Mutating an antibody Fv against HVA1

The target is the putative primary metabolism protein HVA1 from Cryptococcaceae.

Target sequence (residues written without a prefix): MSVQDKQGQNINVGDTVYTPYRGGKHEGQVADIVTTKEEAAEKGVKNPPKVLFTDQNNKDVAHNPGTLTDLDKQK

Starting Fv (heavy chain H: and light chain L:, each numbered sequentially): VH: EVQLVESGGGLVRPGRSLRLSCTVSGFTVSTSSMSWVRQAPGKGLEWISFIKNIGGRETKEYAASVKGRFTISRDDSKNIAYLQMNSLKTEDTAVYYCTRLILTGNEDNSSYGMEVWGQGTTVTVSS VL: DIQMTQSPSSLSASVGDRVTITCRTSQDIYEDLAWYQQKPGKAPKLLIFDATSLETGVPSRFSGSGSGTVFTLTISSLQPEDFAAYYCQQSDSDAYTFGQGTRLEIK

The predicted pose of the binder on its target:
């Protein structure tokens, strides 16, 4: 609700997001969005806000919203 | 205040089983990632297992030295994590720590740190 | 598994000395490295995460550097409470591994 991708589009849980990463990519469906220090502490995440998803290799990842492209919101 | 308290250690003979408990306060096990790390007498740290929970998705992994013998689990209603240790060997003798895994990262980095540790519980496997 | 080799395995130093501990990895782990301090009879304590980020409450005399396959922990001016064992740990793979440890003793 309160987080936007690198193009200013709102990111929703369930959206497919993408970013280049370490010579490849991270891409997957958003599982959760952590925005407050209280949420971060409860869920064990440093430095909110973070968008949490499982990538194409089945790895759990967290990225700052502004580094992601929301593929469901492309023009 | 965040606390982890291990229990269930003791002296057991080889081939037997033991279940370690990690009683958690200050956060919810069902939404957190947890790990077990052991340290044999006079030796270094050895990671044993984790149970990760990111976005409601649970994954478990085990060190090769214990895979097939140890099982990590949790009881969300009691806020406890467990390590079931079967077919114990003398080389399993160690202090066992439970830890909370914290998903860390700068902008695009996803890694884990063990931010909170319990005091440890001692397991001795001896004939 | 990713091998983590610390050097030196032990060292003696005096209060006020600058100390550097190195962790070398068998493959590129990017910045997925943490450092822990362990005093005798106590649980380890997280010092550094993501190779260079200081955990809350850790004194600023501790610093981490490196990426890829070579990482360092530096204590800029050793204090009496810093005599302990130190471990690096990687989380790049799902099979986490620690270095063998470095024991820092008072000279």

All structures and binding outcomes here are predictions from modelled complexes, not measurements.

1. The first design combines H:E107P, L:Y30S and L:F49Y, at residues that lie against T67, R22 and K46 respectively. It is predicted to bind about as well as the starting Fv, which remains the parent. The proline backbone hydrogen-bonds to target H63, the serine to R22 and the tyrosine to N47. Meanwhile L:D32 and L:D92 switch their salt bridges from R22 to K59, so the gains and losses may simply cancel.

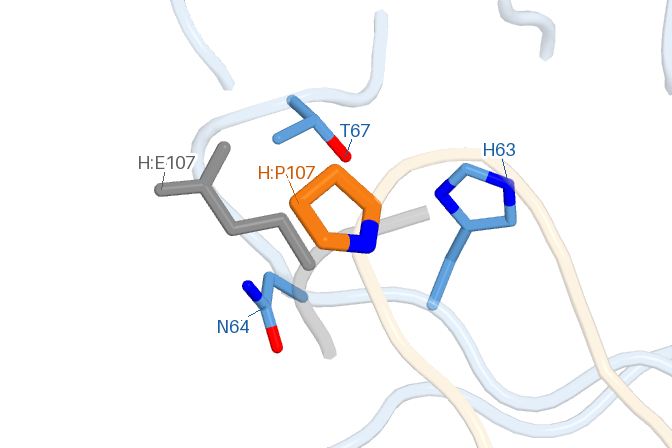
H:E107P near target H63, N64 and T67, with the old side chain gray, the new one orange and target residues blue. These views use one predicted model apiece and draw its polar contacts as dashes; some don't hold up in repeat predictions, and the text doesn't count them.

2. H:I102S, H:G105S, H:E115W and L:E55W go in together. In CDR-H3, H:I102 covers the G44–K46 loop and H:G105 grazes N47 and K50, while both glutamates form salt bridges with K46. The modelled interaction gets much weaker, and the parent stays. The complex cannot be placed reliably, but removing a hydrophobic contact and both acidic partners of K46 is a plausible cause.

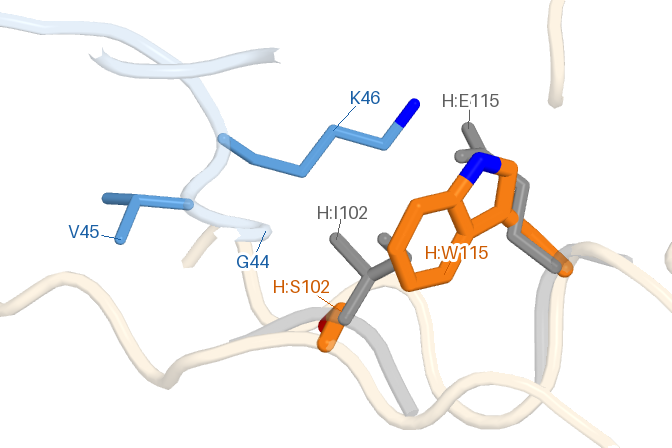
H:I102S and H:E115W overlaid on the parent's pose, beside G44, V45 and K46.

3. Next come H:R57L, H:N109W, L:Y30E and L:D32W. H:R57 in CDR-H2 bonds to T54 and pairs with D60, H:N109 only brushes the target, and both light-chain residues contact R22. This set is expected to reduce affinity and is dropped. The tryptophans settle on Y21 and K59, and L:E30 pairs with R22, but H:L57 has no lasting contact. Losing the arginine may outweigh the new packing, even though H:K52 takes over at D60.

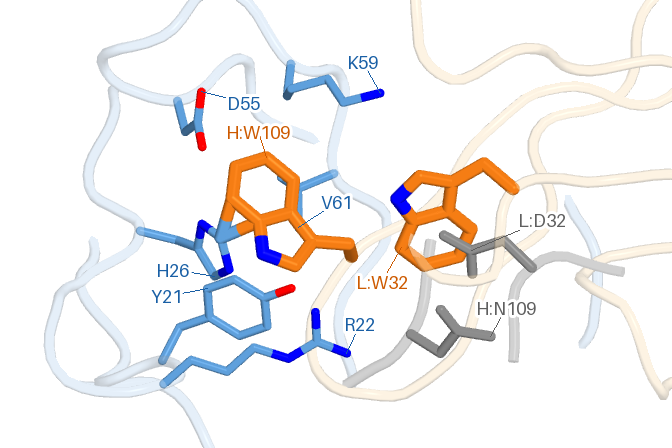
H:N109W and L:D32W, shown with Y21, R22 and K59.

4. H:S32K changes a CDR-H1 serine that hardly reaches E42, and L:Y30W enlarges the ring lying on R22. The design is predicted to bind worse, so neither is kept. The lysine finds no stable partner, the tryptophan does what the tyrosine did, and H:R100 loses its hydrogen bond to the E42 backbone. That loss may contribute.

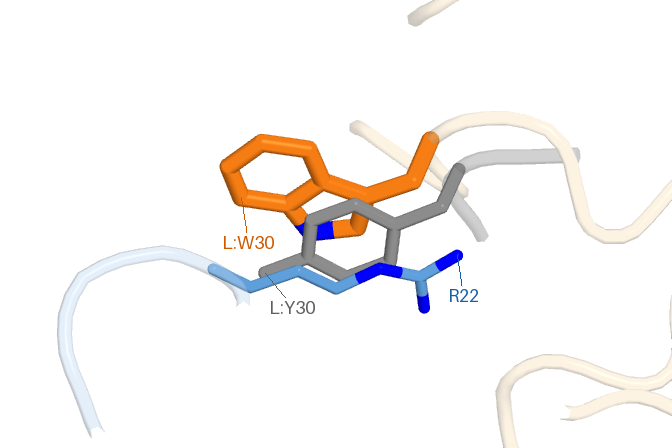
L:Y30W beside R22.

5. H:S110R and H:E115P both fall in CDR-H3, where the serine rests on V61 and the glutamate pairs with K46. The modelled interaction gets weaker, and the parent is unchanged. The arginine packs against K59 and V61 but brings its positive charge close to R22, while the proline gives up the salt bridge. Either change could be costly on such a basic surface.

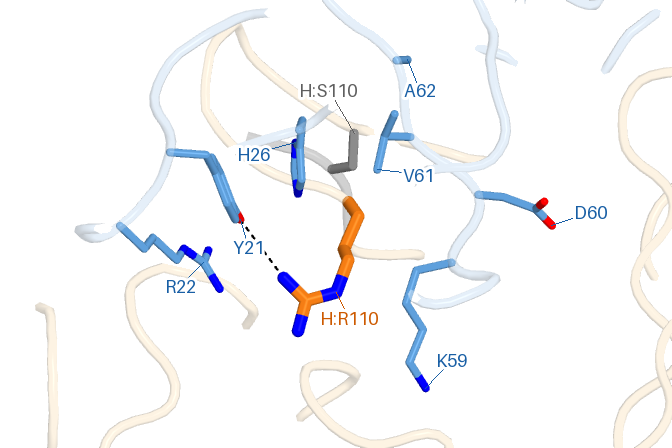
H:S110R among target residues including R22, K59 and V61.

6. H:G55F adds a ring to a CDR-H2 glycine just within reach of A31, and L:D32S removes an acid paired with R22. Predicted binding is essentially unchanged, and the pair is not adopted. The phenylalanine covers A31, L52 and F53, but H:I54 comes off L52. The serine hydrogen-bonds to R22, while L:E31 loses its salt bridge there. This looks like an exchange of contacts with no net gain.

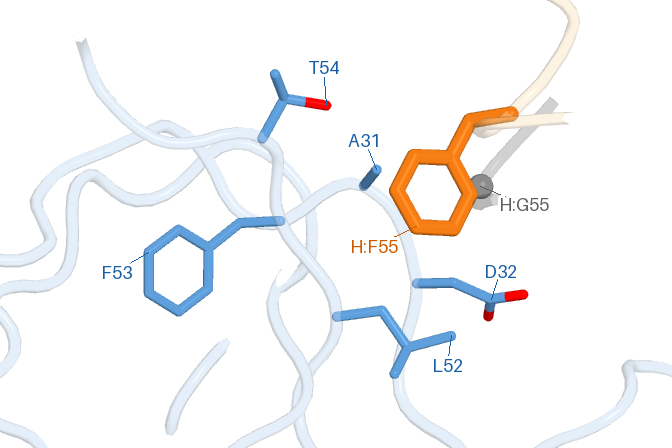
H:G55F with A31, L52 and F53.

7. H:I54F replaces the CDR-H2 isoleucine on L52 and D60, and H:N109H alters a residue that skims Y21, R22 and A62. The design is predicted to bind better and becomes the parent. The phenylalanine keeps the old contacts and adds F53, and H:Y112 now packs on D60, though L:D32 and L:D92 let go of R22. Since the histidine stays peripheral, fuller coverage of the hydrophobic patch is the likelier reason, but neither mutation is tried alone.

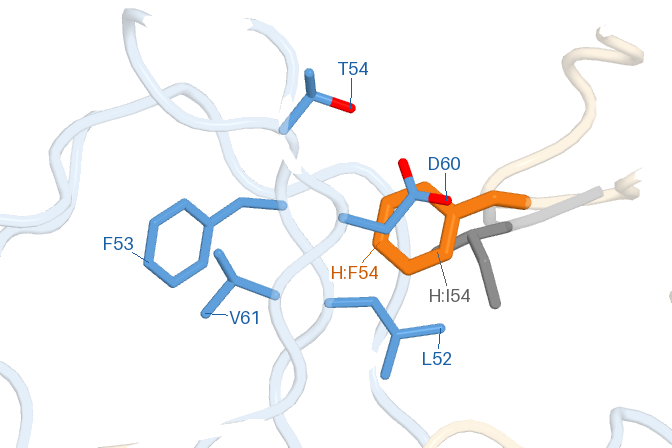
H:I54F with L52, F53 and D60.

8. This design carries H:S32F, H:L103T and H:Y112R. The serine is at the edge of E42, H:L103 lies on A62 and bonds through its backbone to G44 and K46, and H:Y112 both packs and hydrogen-bonds with D60. Predicted affinity falls sharply, so the parent stands. No dependable pose emerges. Although arginine could in principle pair with D60, the leucine and tyrosine may supply a fit that charge cannot replace.

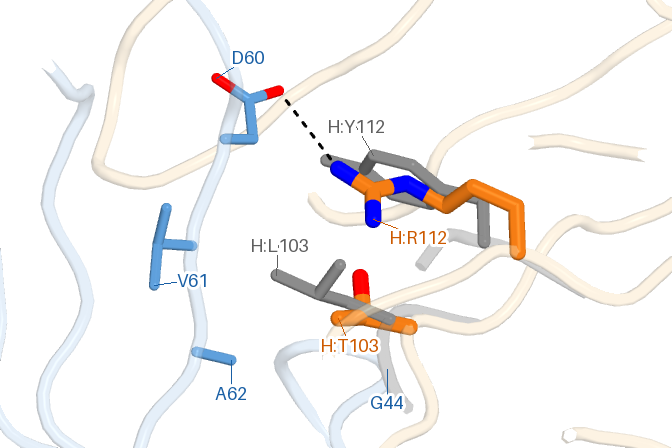
H:L103T and H:Y112R, shown with G44, D60, V61 and A62.

9. H:F54W enlarges the ring on L52, F53 and D60. With it come H:L101E, at a residue grazing G44, H:N106D, at one with no steady partner, and L:D28Y, at an acid paired with R22. The combination is expected to reduce affinity and is set aside. The tryptophan spreads onto V45, V61 and A62 but leaves F53, and H:R57 loses its bond to T54. The new acids scarcely reach the target, and L:Y28 gives up the salt bridge. The larger ring may displace its neighbours, though the cause is not isolated.

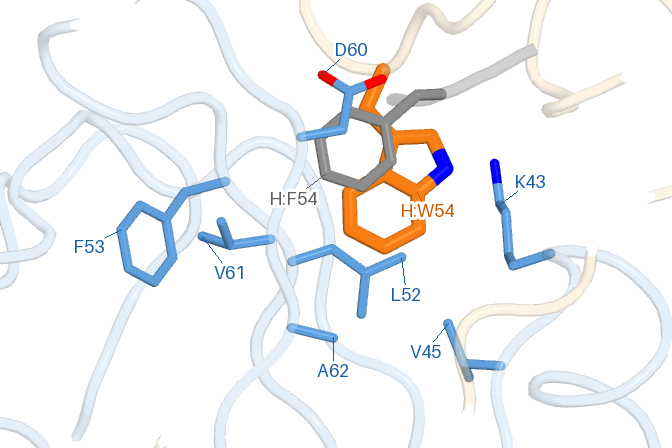
H:F54W with V45, L52, F53 and D60–A62.

10. H:L101I, H:S110I and H:E115D are all in CDR-H3. The leucine is marginal to G44, the serine now hydrogen-bonds to the A62 backbone, and the glutamate pairs with K46. The modelled interaction becomes far weaker, and none is retained. H:D115 keeps the salt bridge and H:I101 stays marginal. H:I110 packs on V61 and target H63, but its side chain cannot bond to A62, which makes it the leading suspect. H:R57, H:R100 and H:Y112 also lose contacts.

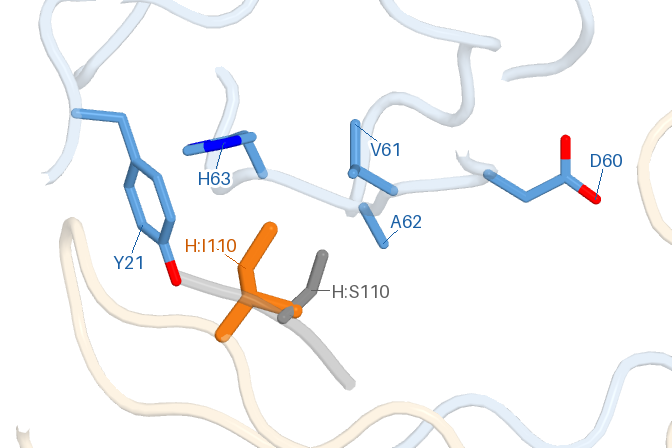
H:S110I with Y21, V61, A62 and target H63.

11. H:D108G removes a side chain that brushes Y21 and target H63, and L:E31Y replaces an acid paired with R22. Predicted affinity holds level, and the parent stays. Neither new residue makes more than a glancing contact, while H:S110 gains a bond to the D60 backbone. This particular salt bridge to R22 seems dispensable, perhaps because other acids are nearby.

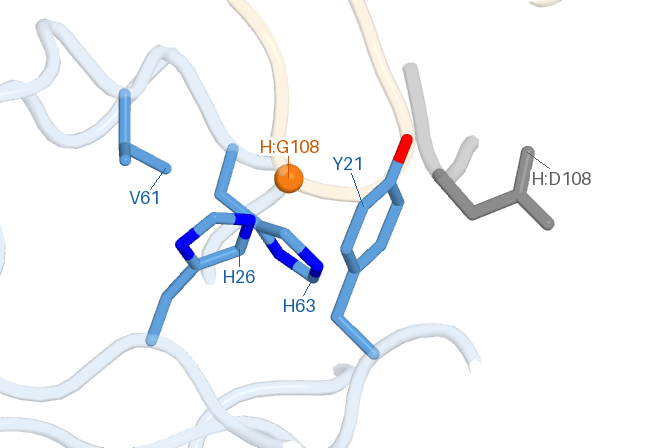
H:D108G, with the parent overlaid on the new pose, near Y21 and target H26 and H63.

12. H:S32K is now joined by H:T104N, H:G105N and H:Y112N. The serine grazes E42, the threonine lies on K46, the glycine just reaches K50 and A62, and the tyrosine holds D60. The design is predicted to bind much worse and is discarded. H:K32 bonds to the A41 backbone and H:N105 packs on K50, but H:N104 slips back from K46 and H:N112 disengages. Hydrogen bonds from H:R100 to A41 and E42, and from H:L103 to K46, also go, suggesting that CDR-H3 sits less well.

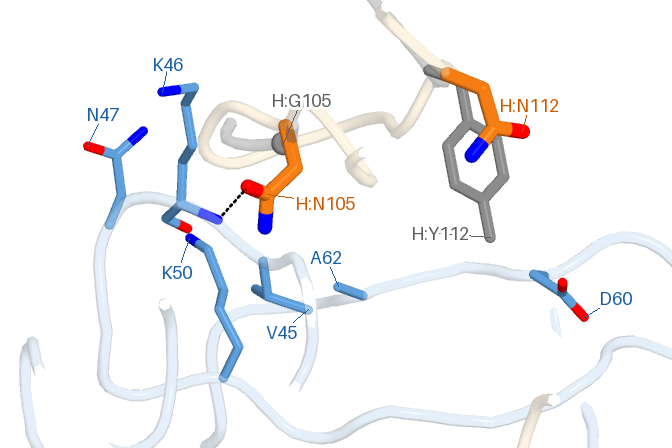
H:G105N and H:Y112N, shown with K46, K50, D60 and A62.

13. H:T104D is a single mutation of the CDR-H3 threonine resting on K46. It is expected to enhance affinity and is carried forward. The aspartate still lies on K46, H:L103 gains V61 while losing its backbone bond to K46, and H:H109 and L:E31 hydrogen-bond to Y21. Here the credit is unambiguous. The likely reason is a negative charge placed near K46 and K50, although no new salt bridge appears in this model.

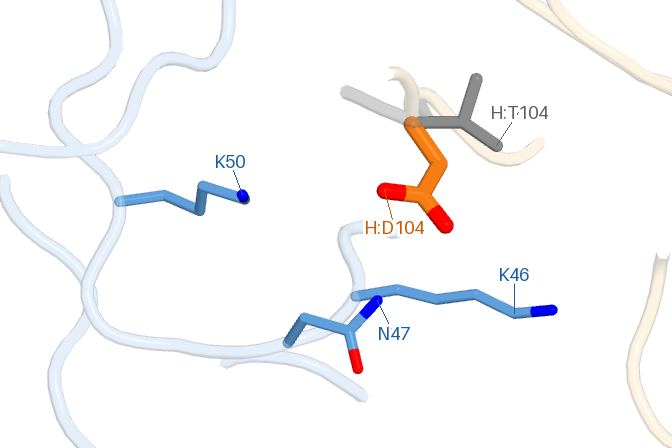
H:T104D with K46, N47 and K50.

14. H:T28D, H:S110I and H:E115M replace residues that hydrogen-bond to E42, bond to the A62 backbone and pair with K46, respectively. The modelled interaction gets much weaker, leaving the parent in place. H:D28 puts like charge beside E42, H:I110 again trades its side-chain hydrogen bond for packing, and H:M115 touches K46 without complementing its charge. All three could contribute.

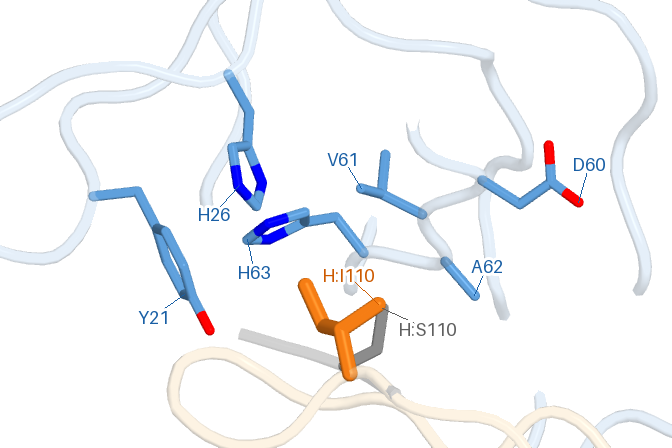
H:S110I beside V61, A62 and target H63.

15. H:D108V changes the aspartate now lying on Y21, alongside H:S110I at the serine bonded to A62. This pair is predicted to bind far worse and is not kept. The valine makes little contact, H:I110 packs on V61 and A62, and H:L103 comes away from D60–A62. Isoleucine at H:110 is common to three large losses, so it probably suits this strand poorly, although it never appears alone.

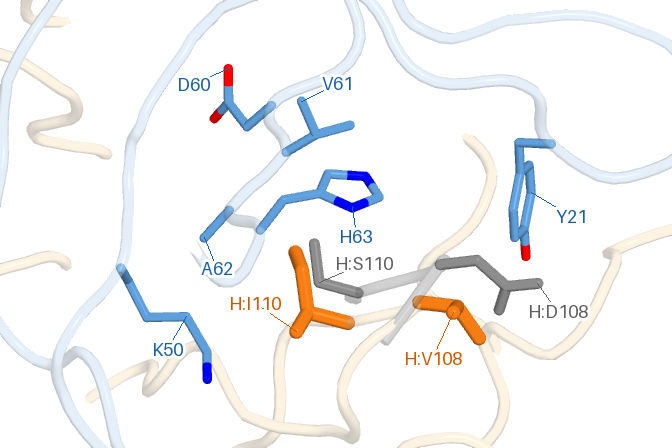
H:S110I and H:D108V, shown with Y21, V61, A62 and target H63.

16. H:S32L, H:N106G and H:S110N follow. H:S32 barely reaches E42, H:N106 has no stable partner, and H:S110 bonds to the A62 backbone. The modelled interaction gets stronger, making this the new parent. H:N110 keeps the A62 bond, adds bonds to the D60 backbone and Y21, and packs on Y21 and V61. The H:G106 backbone bonds to target H63, while the leucine stays off the target. A small amide that can satisfy exposed backbone is an attractive explanation, though the three mutations share the result.

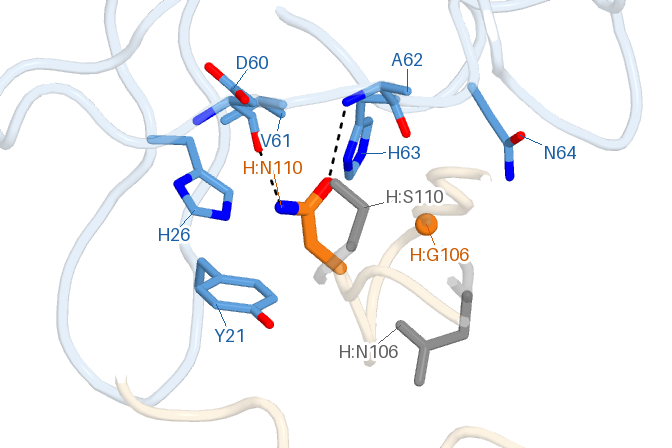
H:S110N and H:N106G with Y21, D60–A62 and target H63.

17. H:T31N, H:G106D, H:G113T and L:D92Y are made together. H:T31 grazes E42, H:G106 bonds to target H63, H:G113 has no lasting contact, and L:D92 skims R22 and K59. The design is predicted to bind better and replaces the parent. H:N31 packs on K43 and H:R57 gains a bond to the N58 backbone, but H:D106 loses the glycine's hydrogen bond and the other two add little. The contacts do not clearly explain the gain, and aspartate at H:106 was also part of design 9.

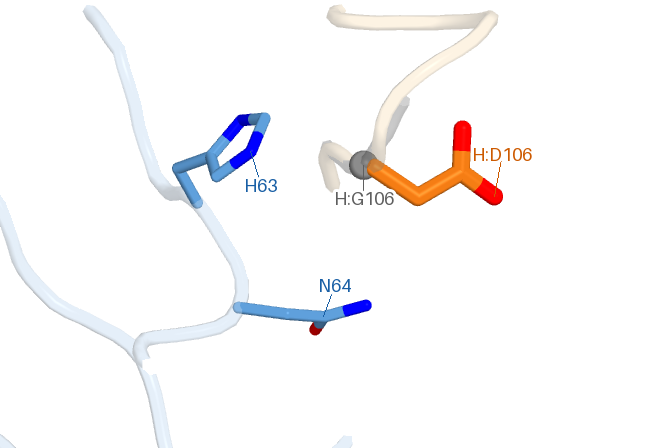
H:G106D near target H63 and N64.

18. H:S30V replaces a CDR-H1 serine bonded to the E42 backbone, and L:E55P removes a CDR-L2 acid paired with K46. Predicted binding is about the same, so the parent is retained. The valine packs on E42 and bonds to it through its backbone, while the proline has no steady contact. With H:D104 and H:E115 still present, K46 may be able to spare this partner.

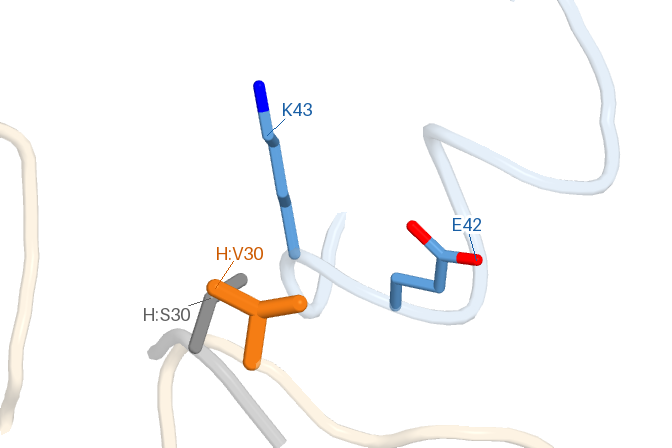
H:S30V with E42 and K43.

Design 17 is the best overall and is predicted to bind far better than the starting Fv, with a confidently modelled interface. It carries H:T31N, H:S32L, H:I54F, H:T104D, H:N106D, H:N109H, H:S110N, H:G113T and L:D92Y.

Final sequence: VH: EVQLVESGGGLVRPGRSLRLSCTVSGFTVSNLSMSWVRQAPGKGLEWISFIKNFGGRETKEYAASVKGRFTISRDDSKNIAYLQMNSLKTEDTAVYYCTRLILDGDEDHNSYTMEVWGQGTTVTVSS VL: DIQMTQSPSSLSASVGDRVTITCRTSQDIYEDLAWYQQKPGKAPKLLIFDATSLETGVPSRFSGSGSGTVFTLTISSLQPEDFAAYYCQQSYSDAYTFGQGTRLEIK

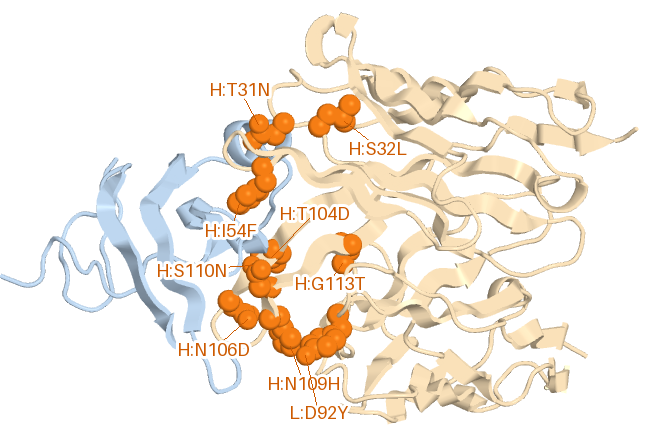
The final complex, with the target pale blue, the binder pale orange and side chains that differ from the start as orange spheres.

The predictions favor a binder that grips the G44–K50 stretch and the D60–A62 strand with CDR-H3. Hydrophobic H:I102 and H:L103 lie across these segments, and glycine at H:105 bonds through its backbone to K50 and A62. Acids suit the lysines: aspartate at H:104, the only isolated gain, pairs with K50 in the final model, and glutamate at H:115 pairs with K46. H:110 favors a small polar side chain, preferably asparagine, that can hydrogen-bond to the strand's backbone.

Beside this core, the models favor phenylalanine at H:54 over L52 and F53, with arginine at H:57 and tyrosine at H:112 holding D60. The light-chain acids around R22, and L:E55 at K46, appear more tolerant of change.

The changes to avoid, all seen in combinations with weaker predicted binding, are isoleucine or arginine at H:110, polar replacements at H:102 and H:103, a side chain at H:105, and the loss of H:R57, H:Y112 or H:E115. Like charge beside R22 or E42 also looks unfavorable, and none of the designs that add a tryptophan improves on its parent.